Redesigning a minibinder against a Cucurbitaceae protein phosphatase

The target is a protein phosphatase from Cucurbitaceae.

Target sequence: MATATAAPILKVEIGSFYIPKHNPSKPLGEDAHFVFSDKLVAGVADGVGGWASKGIDAGVYARELIGNCVVAVSGDTGTVVKPKRVLTEAHSRTTAAGSSTACIVSFDGEFLRAANLGDSGFMIFRGGMFCYRSPVQRRGFNRPCQMGIGEKYDKPAAAWSGKIQIAAGDVIVIGTDGLFDNVFAKEIEDILVAEVAVDTAESLAGLLAELALCNSSDTLNDGPFAKEAREAGRIHRGGKLDDITVIVAQVTAS

Starting binder: MKRKERKFELEYKNENISVKITVTGKTLLEASEKVKAELQKRFGDSPEYKILAINFFKQLYKAFKK

Here is the predicted structure of the unmutated complex.
């Protein structure tokens, strides 16, 4: 007769939602993302603007980088996927012109691990309350650190890297600045308090993306981007139209 | 967490369009999906769909954030 002596094992459900900025010439937008559920890895890349004047779609770079992340994760034989290694391998294989931010997060049932370069990132909510935001790497107002081909771009080694213990009931929200420039952490709390017990990770990601879309189109009420602009001595009213990528990971006891 | 079923009377009007929709729901997701289904039926892929969907979602969000 066996007795149970093990501590509870944490499970993670990951879902995502993507709303490209309306632009008929770039119907896929300039963000890219992946969810690798079997290995509990997810990531986002935000193609950096300013390339269009050179005839370059930064979304092509972001999509190639993310595709190379998926290949790196798929081929990873380790017991724990390390996000900075994923970025390093993906960057080395990416040949498209352009540049992007990146945030990769992996889970192993006790910890999340992350690598973040630029102003994409993640937030952790515990007990329905905001408790952590990954560091933002910028060279100035709205000028994120970014990967690309050549010596002038940041390399994967410069990514912030972290390992954070997770707990049952945690919700991790990963996104590009389309989310974080348009939705305050308090607004994310509001949705999570109302919905987390009854919604899937994908449905939560969809609600957050939809809120970001609504706020991005709002010309009267200032969001996080407008607040940051004001702190930098600039004027911006309302939200910021952008590609919106949201990934939600829900942590539960098994 | 238990939620009561609530009724929402949503309205949007501009110089080109005036739309009213009534839905019920216990959660933001439920009410939002009902709004999207009704808007899809009435407006499909028209440019009005996006404007209406954005506005009505914000009205629902404000009602549920309390």

Every structure and every effect on binding described here comes from computation, not experiment.

1. K58Q replaces Lys58 in the binder's second helix, which hydrogen-bonds to target Asn215 and forms a salt bridge with Asp218. Next to the starting design, the variant is predicted to bind about equally well, so Lys58 stays. Gln58 hydrogen-bonds to target Asp218, which may make up for the lost interactions.

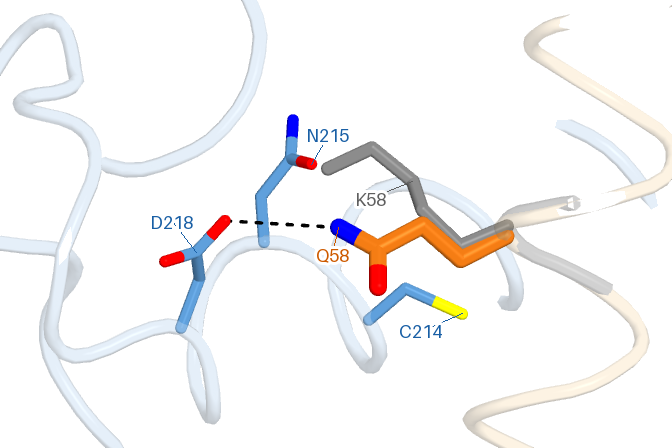
K58Q is shown with the old side chain in gray, the new one in orange, and target Cys214, Asn215 and Asp218 in blue. These views use one predicted model apiece and draw its polar contacts as dashes; the text follows the consensus of the predictions, so the two can differ.

2. Y61D changes Tyr61 in the same helix, which lies against target Asp190, Ile191 and Leu211 and hydrogen-bonds to Asp190. Relative to the best design so far, it greatly weakens the predicted association and is dropped. No reliable binding arrangement emerges. Aspartate probably fails because it gives up the ring's packing and brings negative charge toward target Asp190.

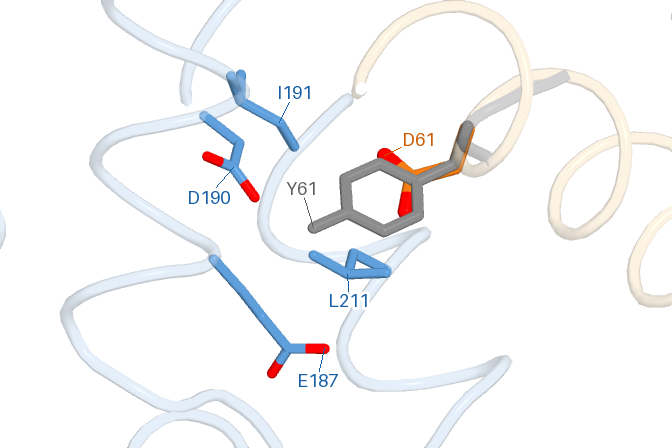
Y61D is overlaid on the earlier design's pose, with target Glu187, Asp190, Ile191 and Leu211.

3. K36R and K50Y come together. Binder Lys36, in the first helix, forms a salt bridge with target Glu210, while Lys50, in the second, has no lasting target contact. The modelled complex appears less stable, and both lysines stay. The binder cannot be placed with confidence. Since arginine keeps the positive charge, the cause is unclear, and either replacement could be responsible.

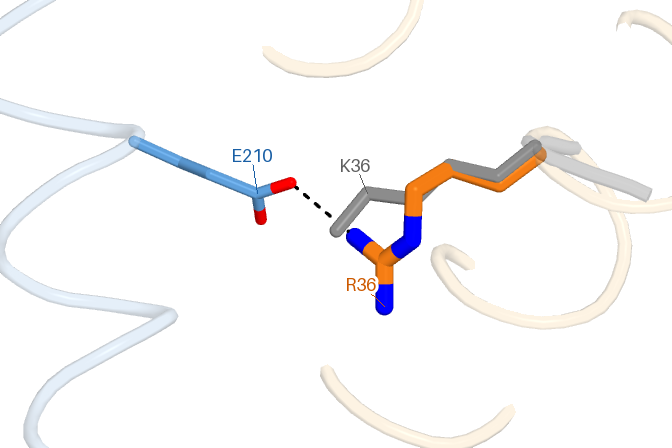
K36R is shown with target Glu210.

4. L29E and Y61A alter both binder helices. Leu29, in the first, touches target Asp199, Ser203 and Leu207, and its backbone hydrogen-bonds to Glu195. Tyr61 covers target Asp190, Ile191 and Leu211. With this pair in place, the binder is expected to bind far worse, and neither is kept. Its position becomes uncertain. Losing the ring could explain this, as could putting glutamate near acidic target residues.

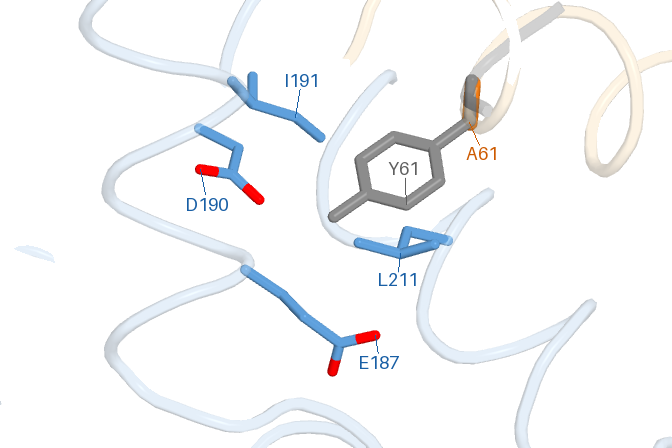
Y61A is overlaid on the earlier design's pose, with target Glu187, Asp190, Ile191 and Leu211.

5. I54L and N55T sit in the binder's second helix, where Ile54 rests on target Leu213 and Cys214 and Asn55 makes no consistent contact. The computed verdict on binding is favorable, and both are carried forward. Leu54 meets the same target residues, and Thr55 stays out of the interface. Leucine's different branching may fit better, though the two effects cannot be separated.

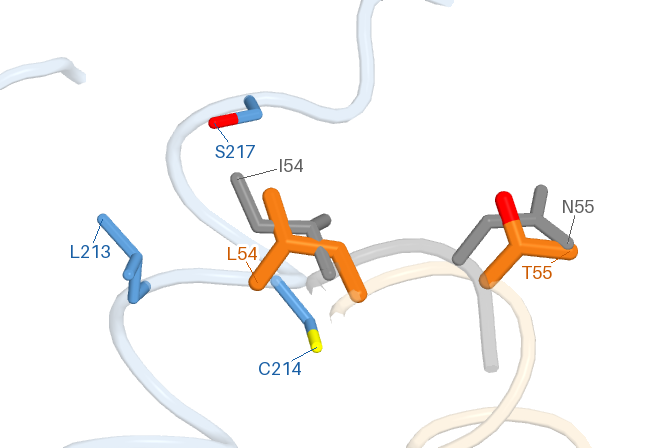
I54L and N55T are shown with target Leu213, Cys214 and Ser217.

6. L29Y and A63Q replace binder Leu29, which contacts target Asp199, Ser203 and Leu207, and Ala63, a second-helix residue outside the interface. Next to the best design so far, the variant is predicted to bind worse and is set aside. Tyr29 keeps the packing but loses the backbone hydrogen bond to target Glu195, while Gln63 finds no partner. Binder Phe64 gains contact with target Ala194, and binder Lys65 a salt bridge to Asp190, but binder Lys58 and Tyr61 lose their hydrogen bonds. The bulkier ring may be nudging the interface out of alignment.

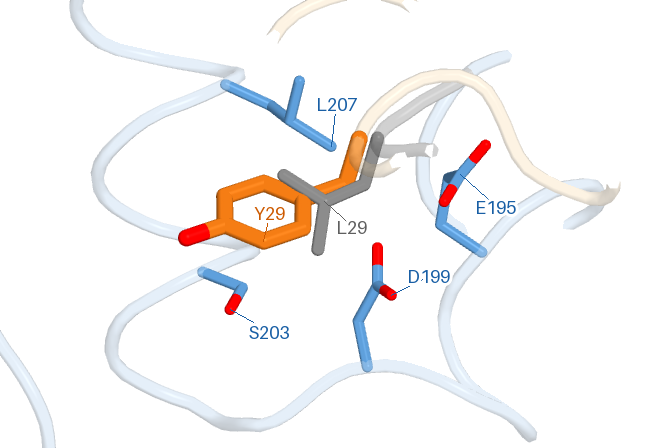
L29Y is shown with target Glu195, Asp199, Ser203 and Leu207.

7. T27S and L29Y change binder Thr27, a loop residue resting on target Val198, and Leu29, beside target Asp199, Ser203 and Leu207. The pair leaves the predicted association about unchanged and is not adopted. Ser27 only grazes target Glu195, Val198 and Asp199, while Tyr29 retains both the packing and the backbone hydrogen bond. A smaller neighbor may help accommodate the ring.

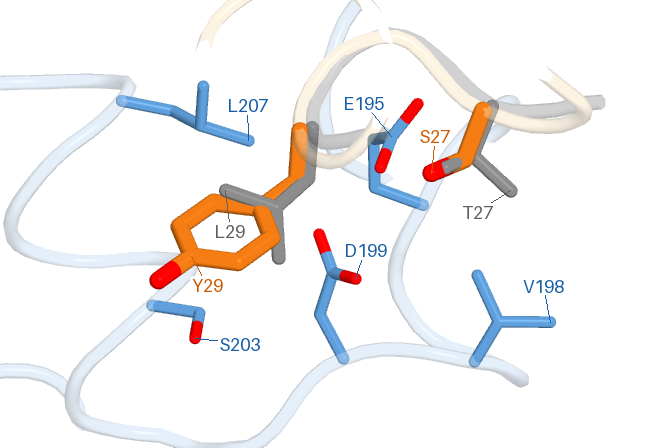
L29Y and T27S are shown with target Glu195, Val198, Asp199, Ser203 and Leu207.

8. L29N and L54S replace binder Leu29, on target Asp199, Ser203 and Leu207, and binder Leu54, on target Leu213 and Cys214. The modelled complex appears far less stable, so both leucines remain. The binder shifts, with Asn29 keeping only the backbone bond to target Glu195 and Ser54 scarcely reaching Cys214. Small polar side chains probably cannot cover these nonpolar patches.

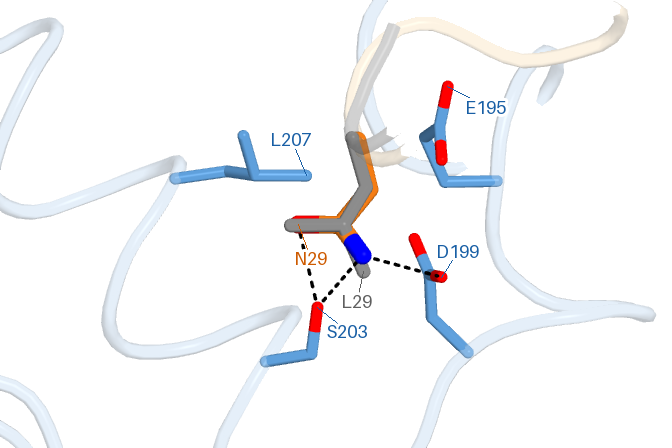
L29N is shown with target Glu195, Asp199, Ser203 and Leu207.

9. L29Y alone replaces the binder leucine lying against target Asp199, Ser203 and Leu207. With it in place, the binder is expected to bind worse, and Leu29 stays. Tyr29 keeps those partners and the backbone bond to target Glu195, so the contacts do not explain the decline. Comparison with trial 7 suggests that T27S offsets a cost of the tyrosine.

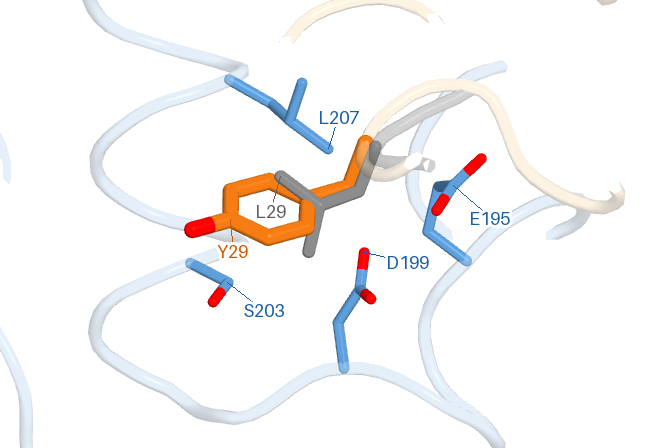
L29Y is drawn alongside target Glu195, Asp199, Ser203 and Leu207.

10. F64L changes Phe64, near the end of the binder's second helix, which has no persistent target contact. The predicted effect on binding is favorable, and the replacement is kept. Leu64 settles against target Ala194. A smaller, more flexible side chain may fit against that methyl group more easily than a rigid ring.

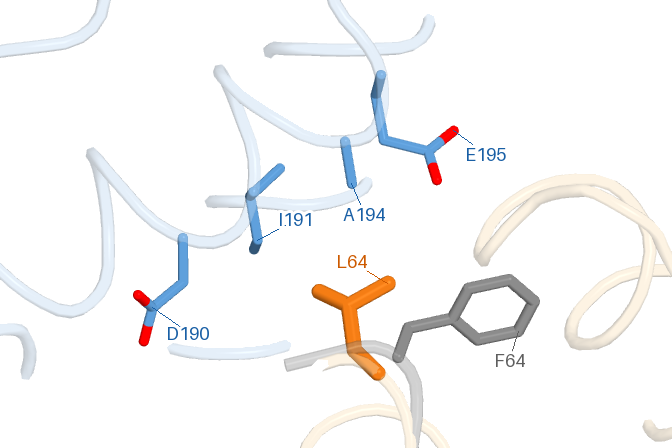
F64L is shown with target Asp190, Ile191, Ala194 and Glu195.

11. G25A and T27S replace Gly25, in the binder's second strand and without regular target contact, and Thr27, which here only brushes target Glu195 and Val198. Next to the best design so far, the variant is predicted to bind better, and both are carried forward. The contacts at these positions are unchanged and offer no explanation. Alanine might stiffen the strand, and serine might ease the loop's fit.

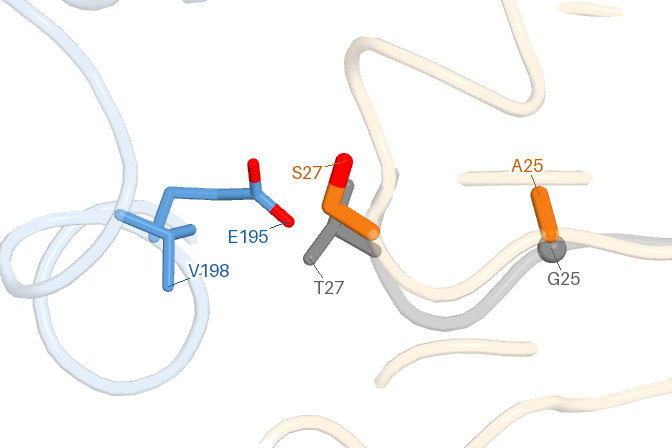
T27S and G25A are shown with target Glu195 and Val198.

12. L54F replaces binder Leu54, which sits on target Leu213 and Cys214. It sharply weakens the computed association and is discarded. Phe54 keeps those partners and adds target Ser217, while binder Lys58 gains contact with Cys214 and a salt bridge to Asp218. These additions do not account for the result, but the ring may be too bulky to seat comfortably.

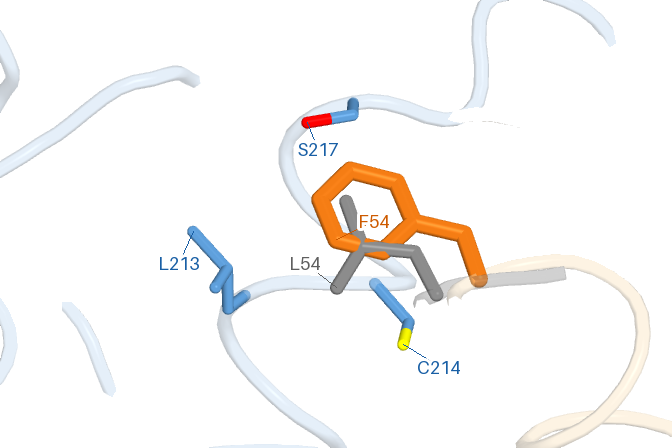
L54F is shown with target Leu213, Cys214 and Ser217.

13. A53L and F57R fall in the binder's second helix. Ala53 just reaches target Glu210, while Phe57 nestles among target Leu207, Glu210, Leu211 and Cys214. The modelled complex appears much less stable, and neither is kept. No dependable placement is found. Burying arginine's charge in a largely nonpolar site is a likely cause, though Leu53 could also crowd the interface.

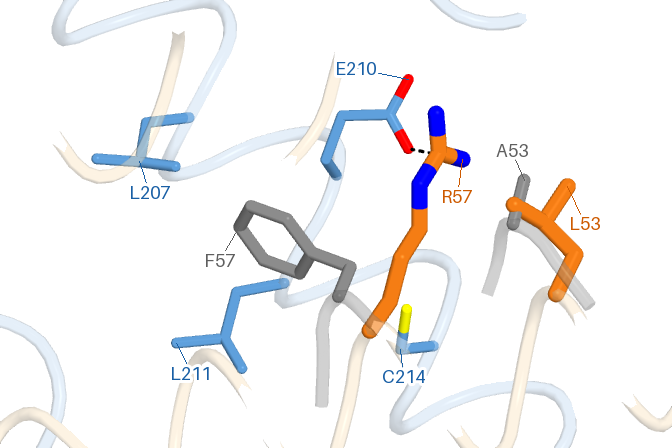
F57R and A53L are shown with target Leu207, Glu210, Leu211 and Cys214.

14. R3E and L64N replace binder Arg3, a loop residue against target Val198, and binder Leu64, on target Ala194. With both in place, binding is expected to be worse, so they are dropped. Glu3 loses regular contact and Asn64 only skims target Ala194 and Glu195. The lost packing, or added negative charge near an acidic surface, may outweigh a new salt bridge from binder Lys65 to target Asp190.

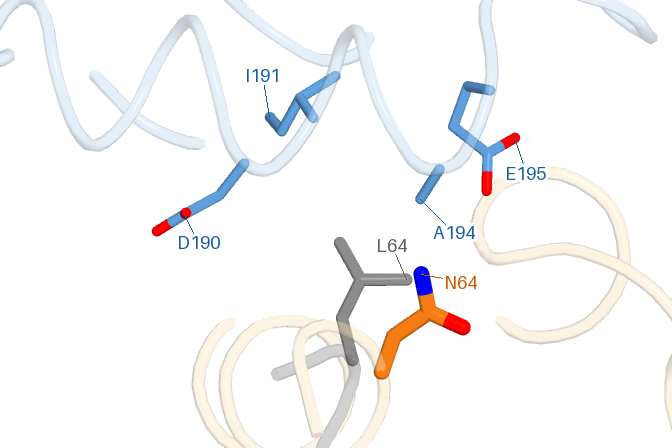
L64N is shown with target Asp190, Ile191, Ala194 and Glu195.

15. F57L and L64P change binder Phe57, among target Leu207, Glu210, Leu211 and Cys214, and binder Leu64, beside target Ala194. The computed verdict on binding is strongly unfavorable, and the pair is rejected. The arrangement is too uncertain to assign contacts. Leucine may underfill the ring's site, and proline may disrupt the helix.

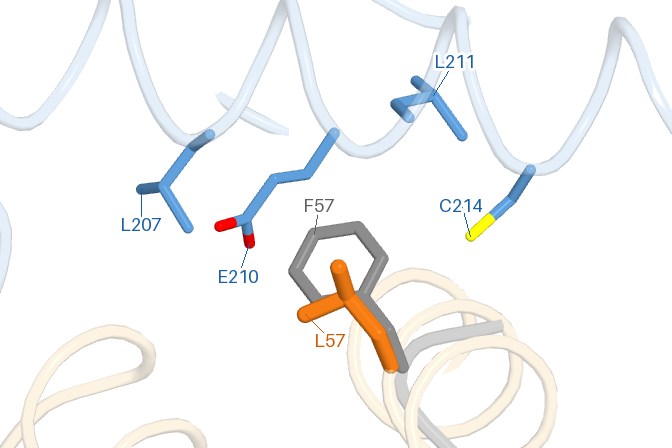
F57L is shown with target Leu207, Glu210, Leu211 and Cys214.

The best design overall comes from trial 11 and carries G25A, T27S, I54L, N55T and F64L. It is predicted to bind far better than the start, with a confidently modelled interface.

Final binder: MKRKERKFELEYKNENISVKITVTAKSLLEASEKVKAELQKRFGDSPEYKILALTFFKQLYKALKK

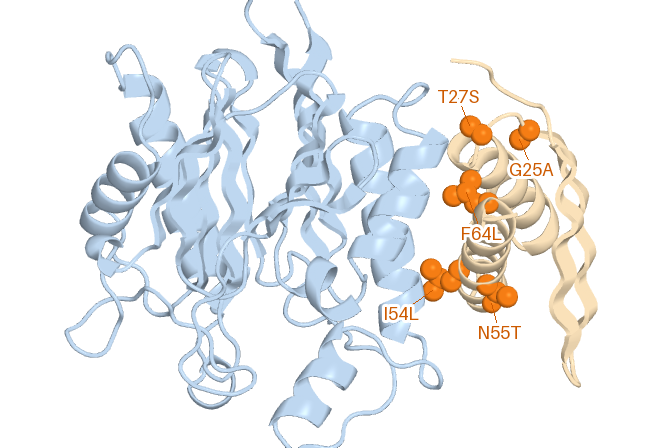
The final complex is shown with the target in pale blue, the binder in pale orange, and side chains that differ from the start as orange spheres.

Against this target, the predictions favor closely fitted nonpolar side chains bordered by polar contacts. They support aromatic residues at binder positions 57 and 61, with Phe57 on target Leu207, Leu211 and Cys214, and Tyr61 covering Ile191 and Leu211 while hydrogen-bonding to Asp190. The evidence is firmer for Tyr61, since Phe57 is never replaced alone. Leucine is favored at binder positions 29, 54 and 64, facing target Leu207, Leu213 and Ala194 respectively.

Around that core, the favored design keeps backbone hydrogen bonds from binder Leu28 and Leu29 to target Glu195, small residues at 25 and 27, and Lys36 opposite target Glu210. Binder position 58 tolerates lysine or glutamine. The predictions argue against tyrosine at 29, phenylalanine at 54 and aspartate at 61. Paired replacements also caution against polar side chains at the nonpolar sites and proline in the second helix.